# Tuning a helical minibinder against type II secretion system protein I

The target was type II secretion system protein I from Vibrio, possibly just one domain of it: MFATAAISVIRSVSQHINTVSYLEEKMFAAMVVDNQMANVMLDTGALKAKNGTEELAGRTWYWKVTPVATTQPLLKAFDVSVATAKNASPVVTVRSYVAQ

The starting design was an 80-residue minibinder with two helices: NRRRRRIIRRKRRRRERIVRAIQRELRRIYKKYLEEFEKLLKVLEELLKEPEDPAARRLIKRAIKLLKKTIEKLRKELAA

In silico complex, binder last:
């Protein structure tokens, strides 16, 4: 009885920690995306593929800006993606648009 | 462009304060979990010293195994 209840509580807390860790990672990665998106919007030059790192929350985040072709010749799109390791699959990707 | 750069720097500073506040609150919560789970581990280890049927012993051992994993996860979160 006691051991069964303890197992249930431990599992619940462990799953809660996993969920919070996942949400925290998404939130910080989204902040990095937002920072880099602002940098792209401030850049007066041509939209080019680029990448780099940003330090946030005591961690290194790997960002990438990727131009995206559109069907509208006067409208440029780009993806900003963020990963937790170099060349890893992104945790967050956000697309945005700029007029030419 | 000086105005836009200033706004972005202010926004980044505010964001950094929010990050630190979140980390501080999570550390506080995880420290409390760690304290309570270390106490629970001691209780479960003492229960193994008592005579129990095999099914009860298996459940206690499973609880100890899961608890040790969760304690390690908490320690990792607190070290980051």
């Amino acid at each position: 009885m006691f051991a069964t209840a303890a197992i249930s509580v431990i599992r619940s807390v462990s799953q809660h920690i996993n969920t919070v860790s996942y949400l925290e990672e998404k939130m910080f990665a989204a902040m990095v995306v937002d920072n880099q998106m602002a940098n792209v919007m401030l850049d007066t030059g041509a939209l080019k593929a680029k990448n780099g790192t940003e330090e946030l929350a005591g961690r290194t985040w790997y960002w990438k800006v990727t131009p995206v072709a559109t069907t509208q010749p006067l409208l440029k799109a780009f993806d900003v993606s963020v990963a937790t390791a170099k060349n890893a699959s992104p945790v967050v990707t956000v697309r945005s648009y700029v007029a030419q | 462009n000086r105005r836009r750069r200033r706004i972005i720097r202010r926004k980044r500073r505010r964001r950094e304060r929010i990050v630190r506040a979140i980390q501080r609150e999570l550390r506080r919560i995880y420290k409390k979990y760690l304290e309570e789970f270390e106490k629970l581990l001691k209780v479960l280890e003492e229960l193994l010293k008592e005579p129990e049927d095999p099914a009860a012993r298996r459940l206690i051992k499973r609880a100890i195994k899961l608890l040790k994993k969760t304690i390690e996860k908490l320690r990792k979160e607190l070290a980051a």

The site was mostly helical, running from target Phe2 through Ile10, Ile17 and Met31 to Leu42, with a neighbouring strand and loop contributing Glu54, Leu56 and Ala57. The binder's first helix lay along this whole stretch, while its second covered the part nearer the target's N-terminus.

A script chose the mutations, and each variant was compared with the best design so far, called the template. All structures and binding outcomes here are computed predictions, with no affinity measurements behind them.

## Hydrophobic contacts along the target helix

Changing threonine 70 to valine, in the binder's second helix, gave a better predicted binder. Thr70 had rested against target Ile10 and Ser14, whereas Val70 only grazed those residues and Ile17. Valine has a methyl where threonine has a hydroxyl, which may suit a spot between isoleucines, but tighter local packing did not explain the gain. Farther off, binder Arg15 switched its salt bridge from target Asp34 to Glu54, Val19 reached target Leu56, and Tyr33 hydrogen-bonded to target His16. This variant became the template.

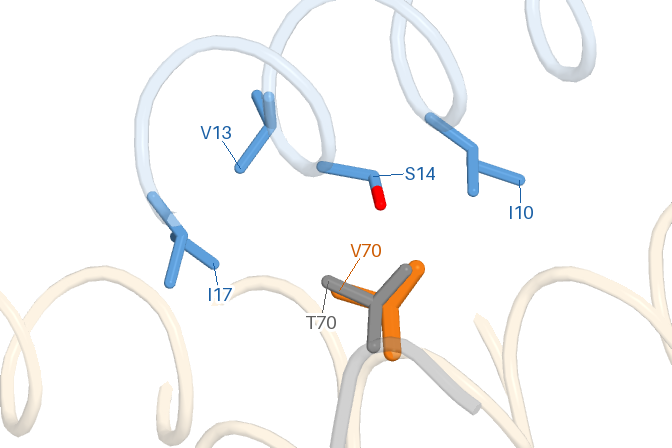
Threonine 70 to valine, with the old side chain in gray, the new one in orange, and target Ile10, Val13, Ser14 and Ile17 in blue. Dashes in these pictures mark polar contacts in a single prediction; the text follows the consensus of the predictions, so the two can differ.

Predicted affinity fell when valine 19, in the first helix, was mutated to tryptophan. The valine had nestled among target Phe28, Leu56 and Ala57. Tryptophan kept Phe28 but otherwise lay against Glu24 and Met27, while binder Ile22 lost target Met27 and Arg15 lost its salt bridge. The ring was probably too large for the valine's niche and disturbed its neighbours. Val19 stayed.

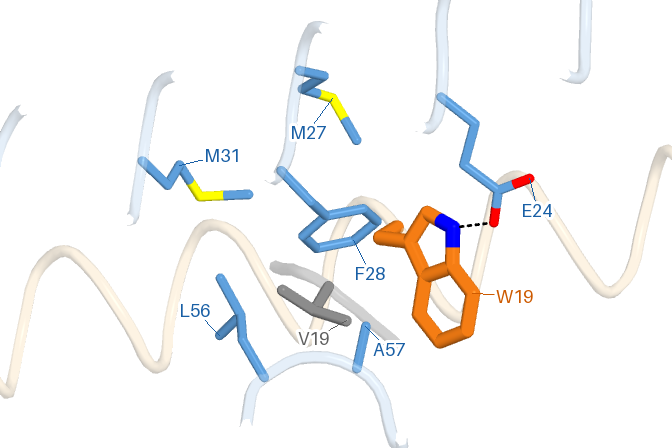
Valine 19 to tryptophan, with target Glu24, Met27, Phe28, Met31, Leu56 and Ala57.

Leucine 47 to tryptophan, toward the far end of the first helix, was inferior by the score. Both side chains contacted target Phe2, so the larger ring found no new partner. Some contacts appeared elsewhere, but binder Tyr33 lost its hold on target His16 and Ile17, and Leu40 separated from target Ile10. The extra bulk may have shifted how the helix sat, and the leucine was retained.

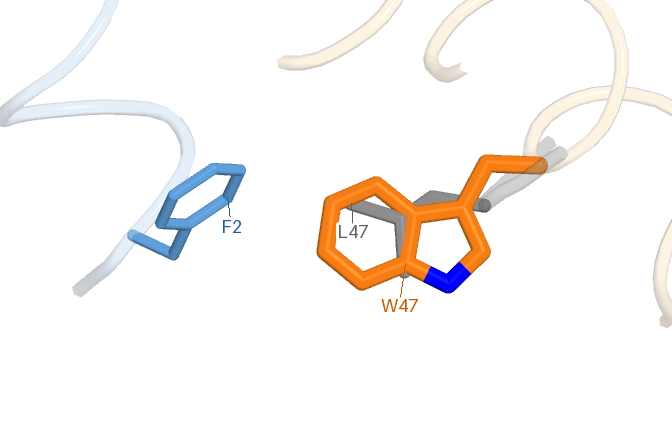
Leucine 47 to tryptophan beside target Phe2.

In the second helix, the mutation of leucine 67 to methionine was expected to hurt binding. Methionine met target Ile10 just as leucine had, but binder Leu40 again lost contact with that residue. A branched leucine may organize this hydrophobic cluster better than a flexible, unbranched chain does. The template kept Leu67.

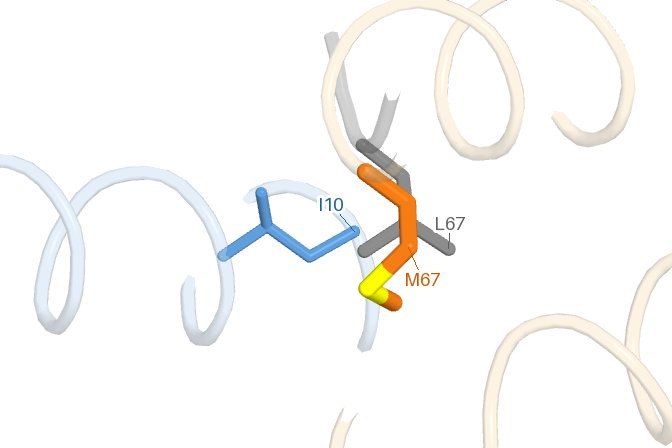
Leucine 67 to methionine beside target Ile10.

## The binder's charged N-terminal stretch

With arginine 15 changed to glutamine, predicted affinity rose. The arginine had formed a salt bridge with target Glu54. Glutamine instead leaned on target Met31 and hydrogen-bonded to Asn35, while binder Arg12 took over the bridge to Glu54. The gain plausibly came from adding a well-placed neutral amide without sacrificing the charge pairing. Gln15 joined Val70 in the template.

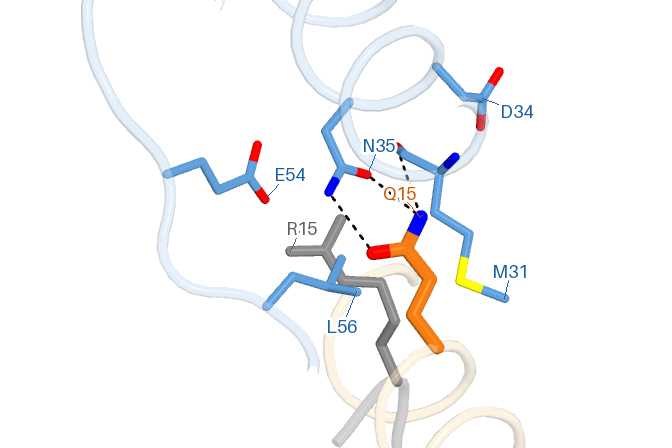
Arginine 15 to glutamine, with target Met31, Asp34, Asn35, Glu54 and Leu56.

Arginine 4 to aspartate left predicted affinity about the same, despite reversing a charge. Both residues touched target Leu42, and no other contacts changed. With no salt bridge at stake, charge seemed to matter little at this tip of the binder. The mutation was not carried forward.

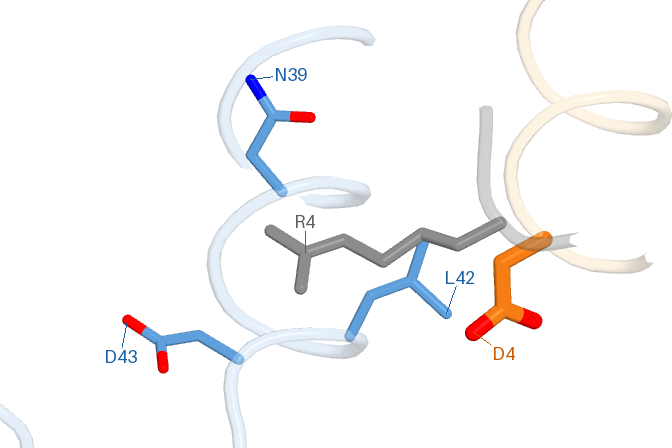
Arginine 4 to aspartate, with target Asn39, Leu42 and Asp43.

## Around target Ile17 and Val20, and out toward Ala3

Mutating leucine 74 to glycine produced a far poorer predicted binder. From the second helix, the leucine had covered target Ile17, whereas glycine made no lasting contact with the target. The losses extended to the first helix, where Leu26 left target Val20, Phe37 left Ile10, and Tyr33 no longer hydrogen-bonded to His16. Removing the side chain probably uncovered a hydrophobic patch, and glycine's flexibility may also have weakened the helix. Leu74 remained.

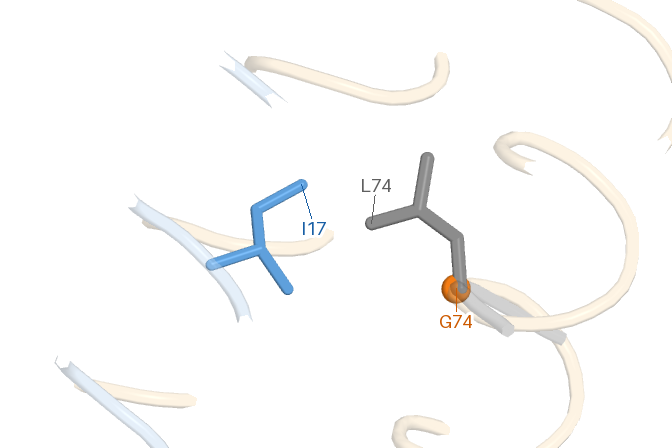
Leucine 74 to glycine beside target Ile17.

Leucine 26 to tryptophan, midway along the first helix, lowered predicted affinity. Leucine had spanned target Val20 and Glu24, while tryptophan lay toward His16 and Val20. On either side, binder Val19, Ile22 and Tyr33 lost contacts with target Leu56, Phe28 and Ile17, respectively. Although new contacts formed farther away, the pattern suggested that the ring crowded the middle of the interface. The variant was set aside.

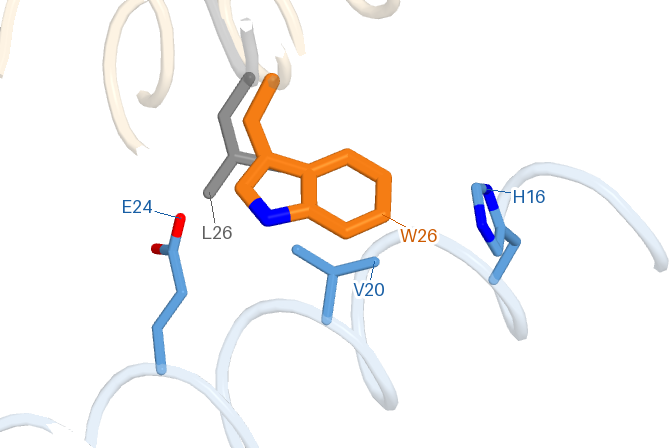
Leucine 26 to tryptophan, with target His16, Val20 and Glu24.

The score hardly moved for isoleucine 60 to valine in the second helix. Either side chain only brushed target Ala3, so trimming a carbon apparently removed little that the interface used. The template kept its isoleucine.

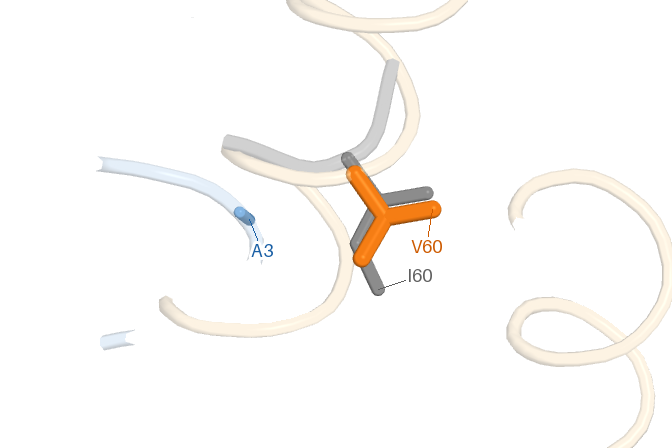
Isoleucine 60 to valine beside target Ala3.

Leucine 26 to valine was superior by the score. The shorter side chain still reached target Val20 and Glu24, and its binder neighbours gained contacts: Gln23 with target Phe28 and Tyr30 with Val20. More distant contacts were lost, including the hydrogen bond from binder Lys73 to target Asn18. Together with the tryptophan result, this suggested that a compact residue let the first helix settle closer here. Val26 entered the template.

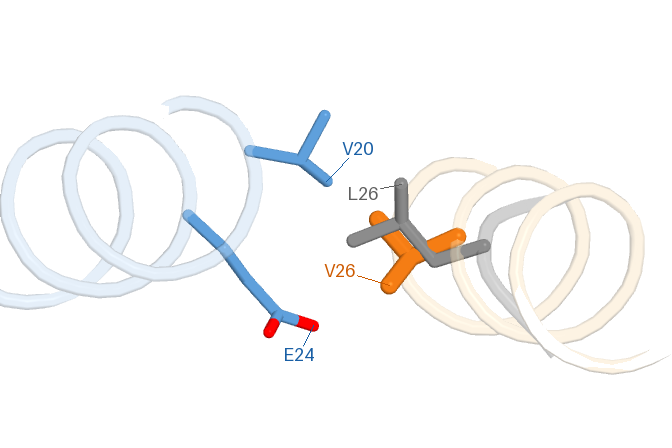
Leucine 26 to valine, with target Val20 and Glu24.

## The face bearing target Ile7 to Val13

Phenylalanine 37 to methionine, in the first helix, made a comparable predicted binder. The ring had touched target Ile10 and Val13, and methionine kept only Val13. Meanwhile, binder Ile8 regained target Leu42 and Val70 met Ser14, perhaps offsetting the loss. An aromatic ring did not appear essential, but Phe37 stayed in the template.

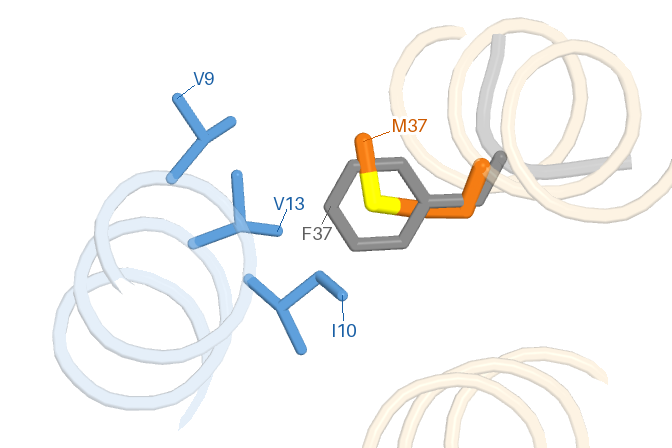
Phenylalanine 37 to methionine, with target Val9, Ile10 and Val13.

Predicted affinity was essentially unchanged by arginine 62 to histidine. In the second helix, the arginine had lain against target Ile7 with its positive charge close to target Arg11. Histidine preserved the Ile7 contact and removed that pairing of like charges, though binder Lys11 lost a hydrogen bond to target Asn35. Either the repulsion was mild or the effects cancelled, and Arg62 was kept.

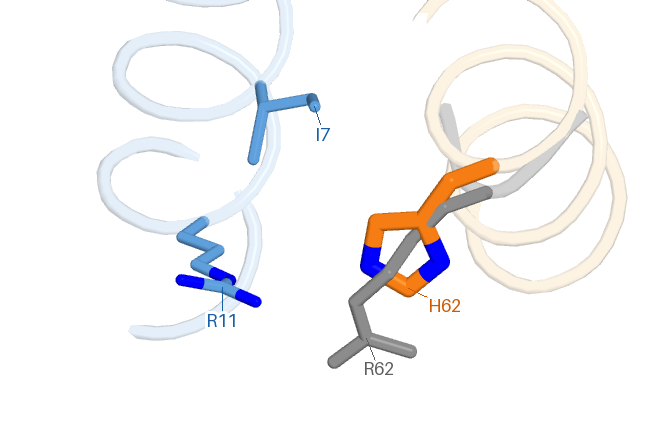
Arginine 62 to histidine, with target Ile7 and Arg11.

One helical turn along, leucine 66 to tryptophan was expected neither to help nor to hurt. Leucine had only skimmed target Ile7, Ile10 and Arg11, and tryptophan made fuller contact with them. Binder Leu59 also reached target Ala3 and Lys73 recovered its hydrogen bond to Asn18, but Arg62 lost Ile7. There seemed to be room for a large ring here, yet the added contact brought no clear benefit, so the template was unchanged.

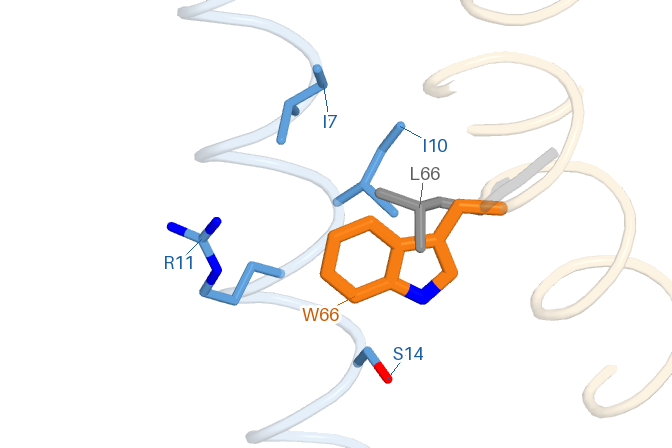
Leucine 66 to tryptophan, with target Ile7, Ile10, Arg11 and Ser14.

## Polar side chains near target Ala57, Asn35 and Ala3

Glutamine 23 to glutamate, in the first helix, scored about level with the template. Glutamine had lain against target Phe28 and hydrogen-bonded to the backbone of Ala57. Glutamate, which lacks the amide's donor group, had only glancing contact with those residues and Glu24. The contacts did not explain why this cost so little. Gln23 was retained.

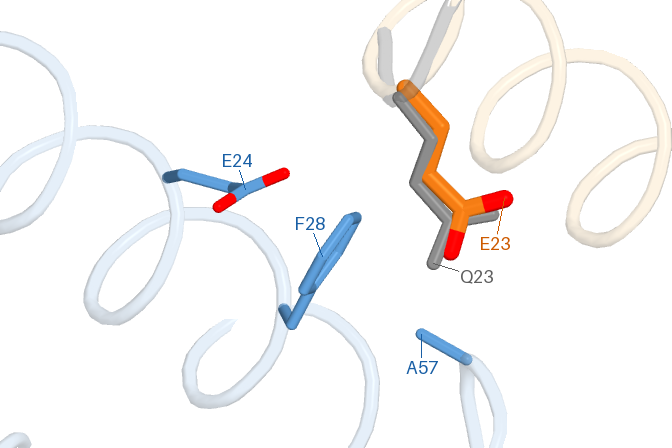
Glutamine 23 to glutamate, with target Glu24, Phe28 and Ala57.

Shortening glutamine 15 to asparagine made little difference to predicted affinity. Asparagine kept the contact with target Met31 and the hydrogen bond to Asn35, and added a bond to Asp34. The binder's N-terminus gained contacts around target Asn39 and Leu42, while binder Lys11 and Gln23 lost their hydrogen bonds to Asn35 and Ala57. Either amide appeared to suit this position, and glutamine stayed.

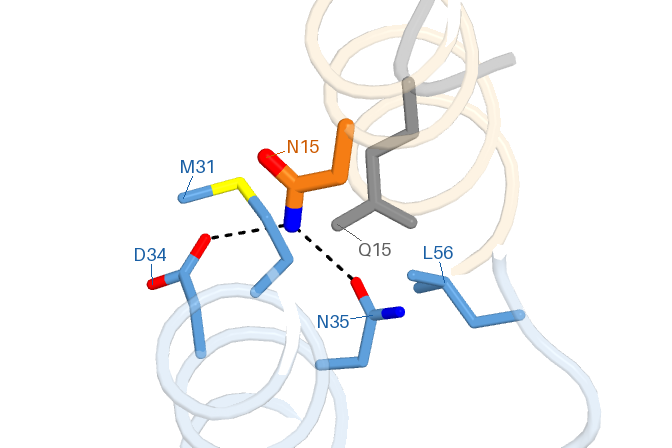
Glutamine 15 to asparagine, with target Met31, Asp34, Asn35 and Leu56.

Alanine 56 to glutamine, early in the second helix, yielded a similar predicted binder. Alanine had no persistent target contact, and the longer glutamine just reached target Met1 and Ala3. Such light contact at the rim probably counted for little, and the mutation was not adopted.

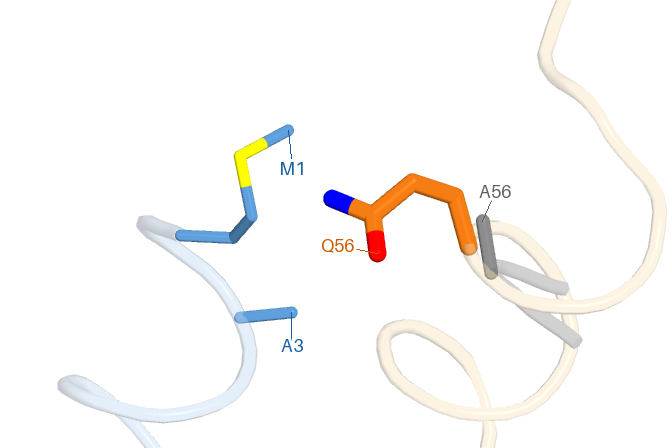
Alanine 56 to glutamine, with target Met1 and Ala3.

## The assembled interface

The best design combined threonine 70 to valine, arginine 15 to glutamine and leucine 26 to valine. It was a far better predicted binder than the starting design, and its interface was modelled with confidence.

Its sequence was: NRRRRRIIRRKRRRQERIVRAIQREVRRIYKKYLEEFEKLLKVLEELLKEPEDPAARRLIKRAIKLLKKVIEKLRKELAA

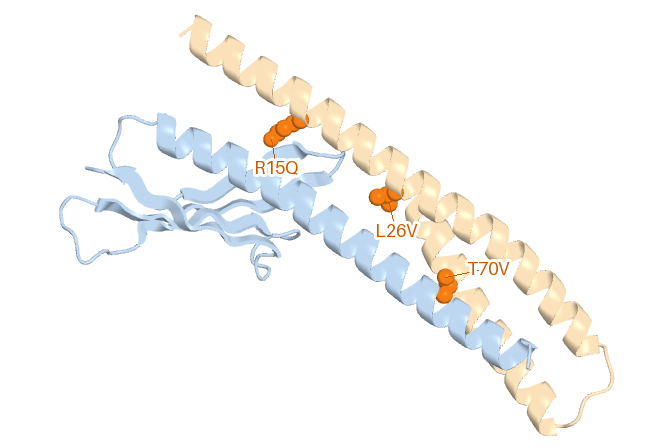
The whole final complex, with the target in pale blue, the binder in pale orange, and side chains that differ from the start as orange spheres.

The predictions favored continuous, well-fitted hydrophobic cover along the target helix. Binder Leu74 on target Ile17 was the most sensitive contact tested, and leucine also outscored the alternatives tried at position 67, against Ile10, and position 47, against Phe2. Binder Ile22, Tyr30, Tyr33, Leu40 and Leu44 filled out this surface in the model, though they were never mutated.

Compact nonpolar side chains were favored at binder position 19, among target Phe28, Met31, Leu56 and Ala57, and at position 26, against Val20 and Glu24. Valine also scored above threonine at position 70. At position 15, the predictions preferred a neutral amide facing target Met31 and Asn35, with binder Lys11 and Arg12 supplying salt bridges to Asp34 and Glu54 in the final model.

The substitutions tried at binder positions 4, 23, 37, 56, 60, 62 and 66 were tolerated without a clear gain. What the predictions argued against was tryptophan at 19, 26 or 47, methionine at 67 and, most strongly, glycine in place of the leucine covering target Ile17.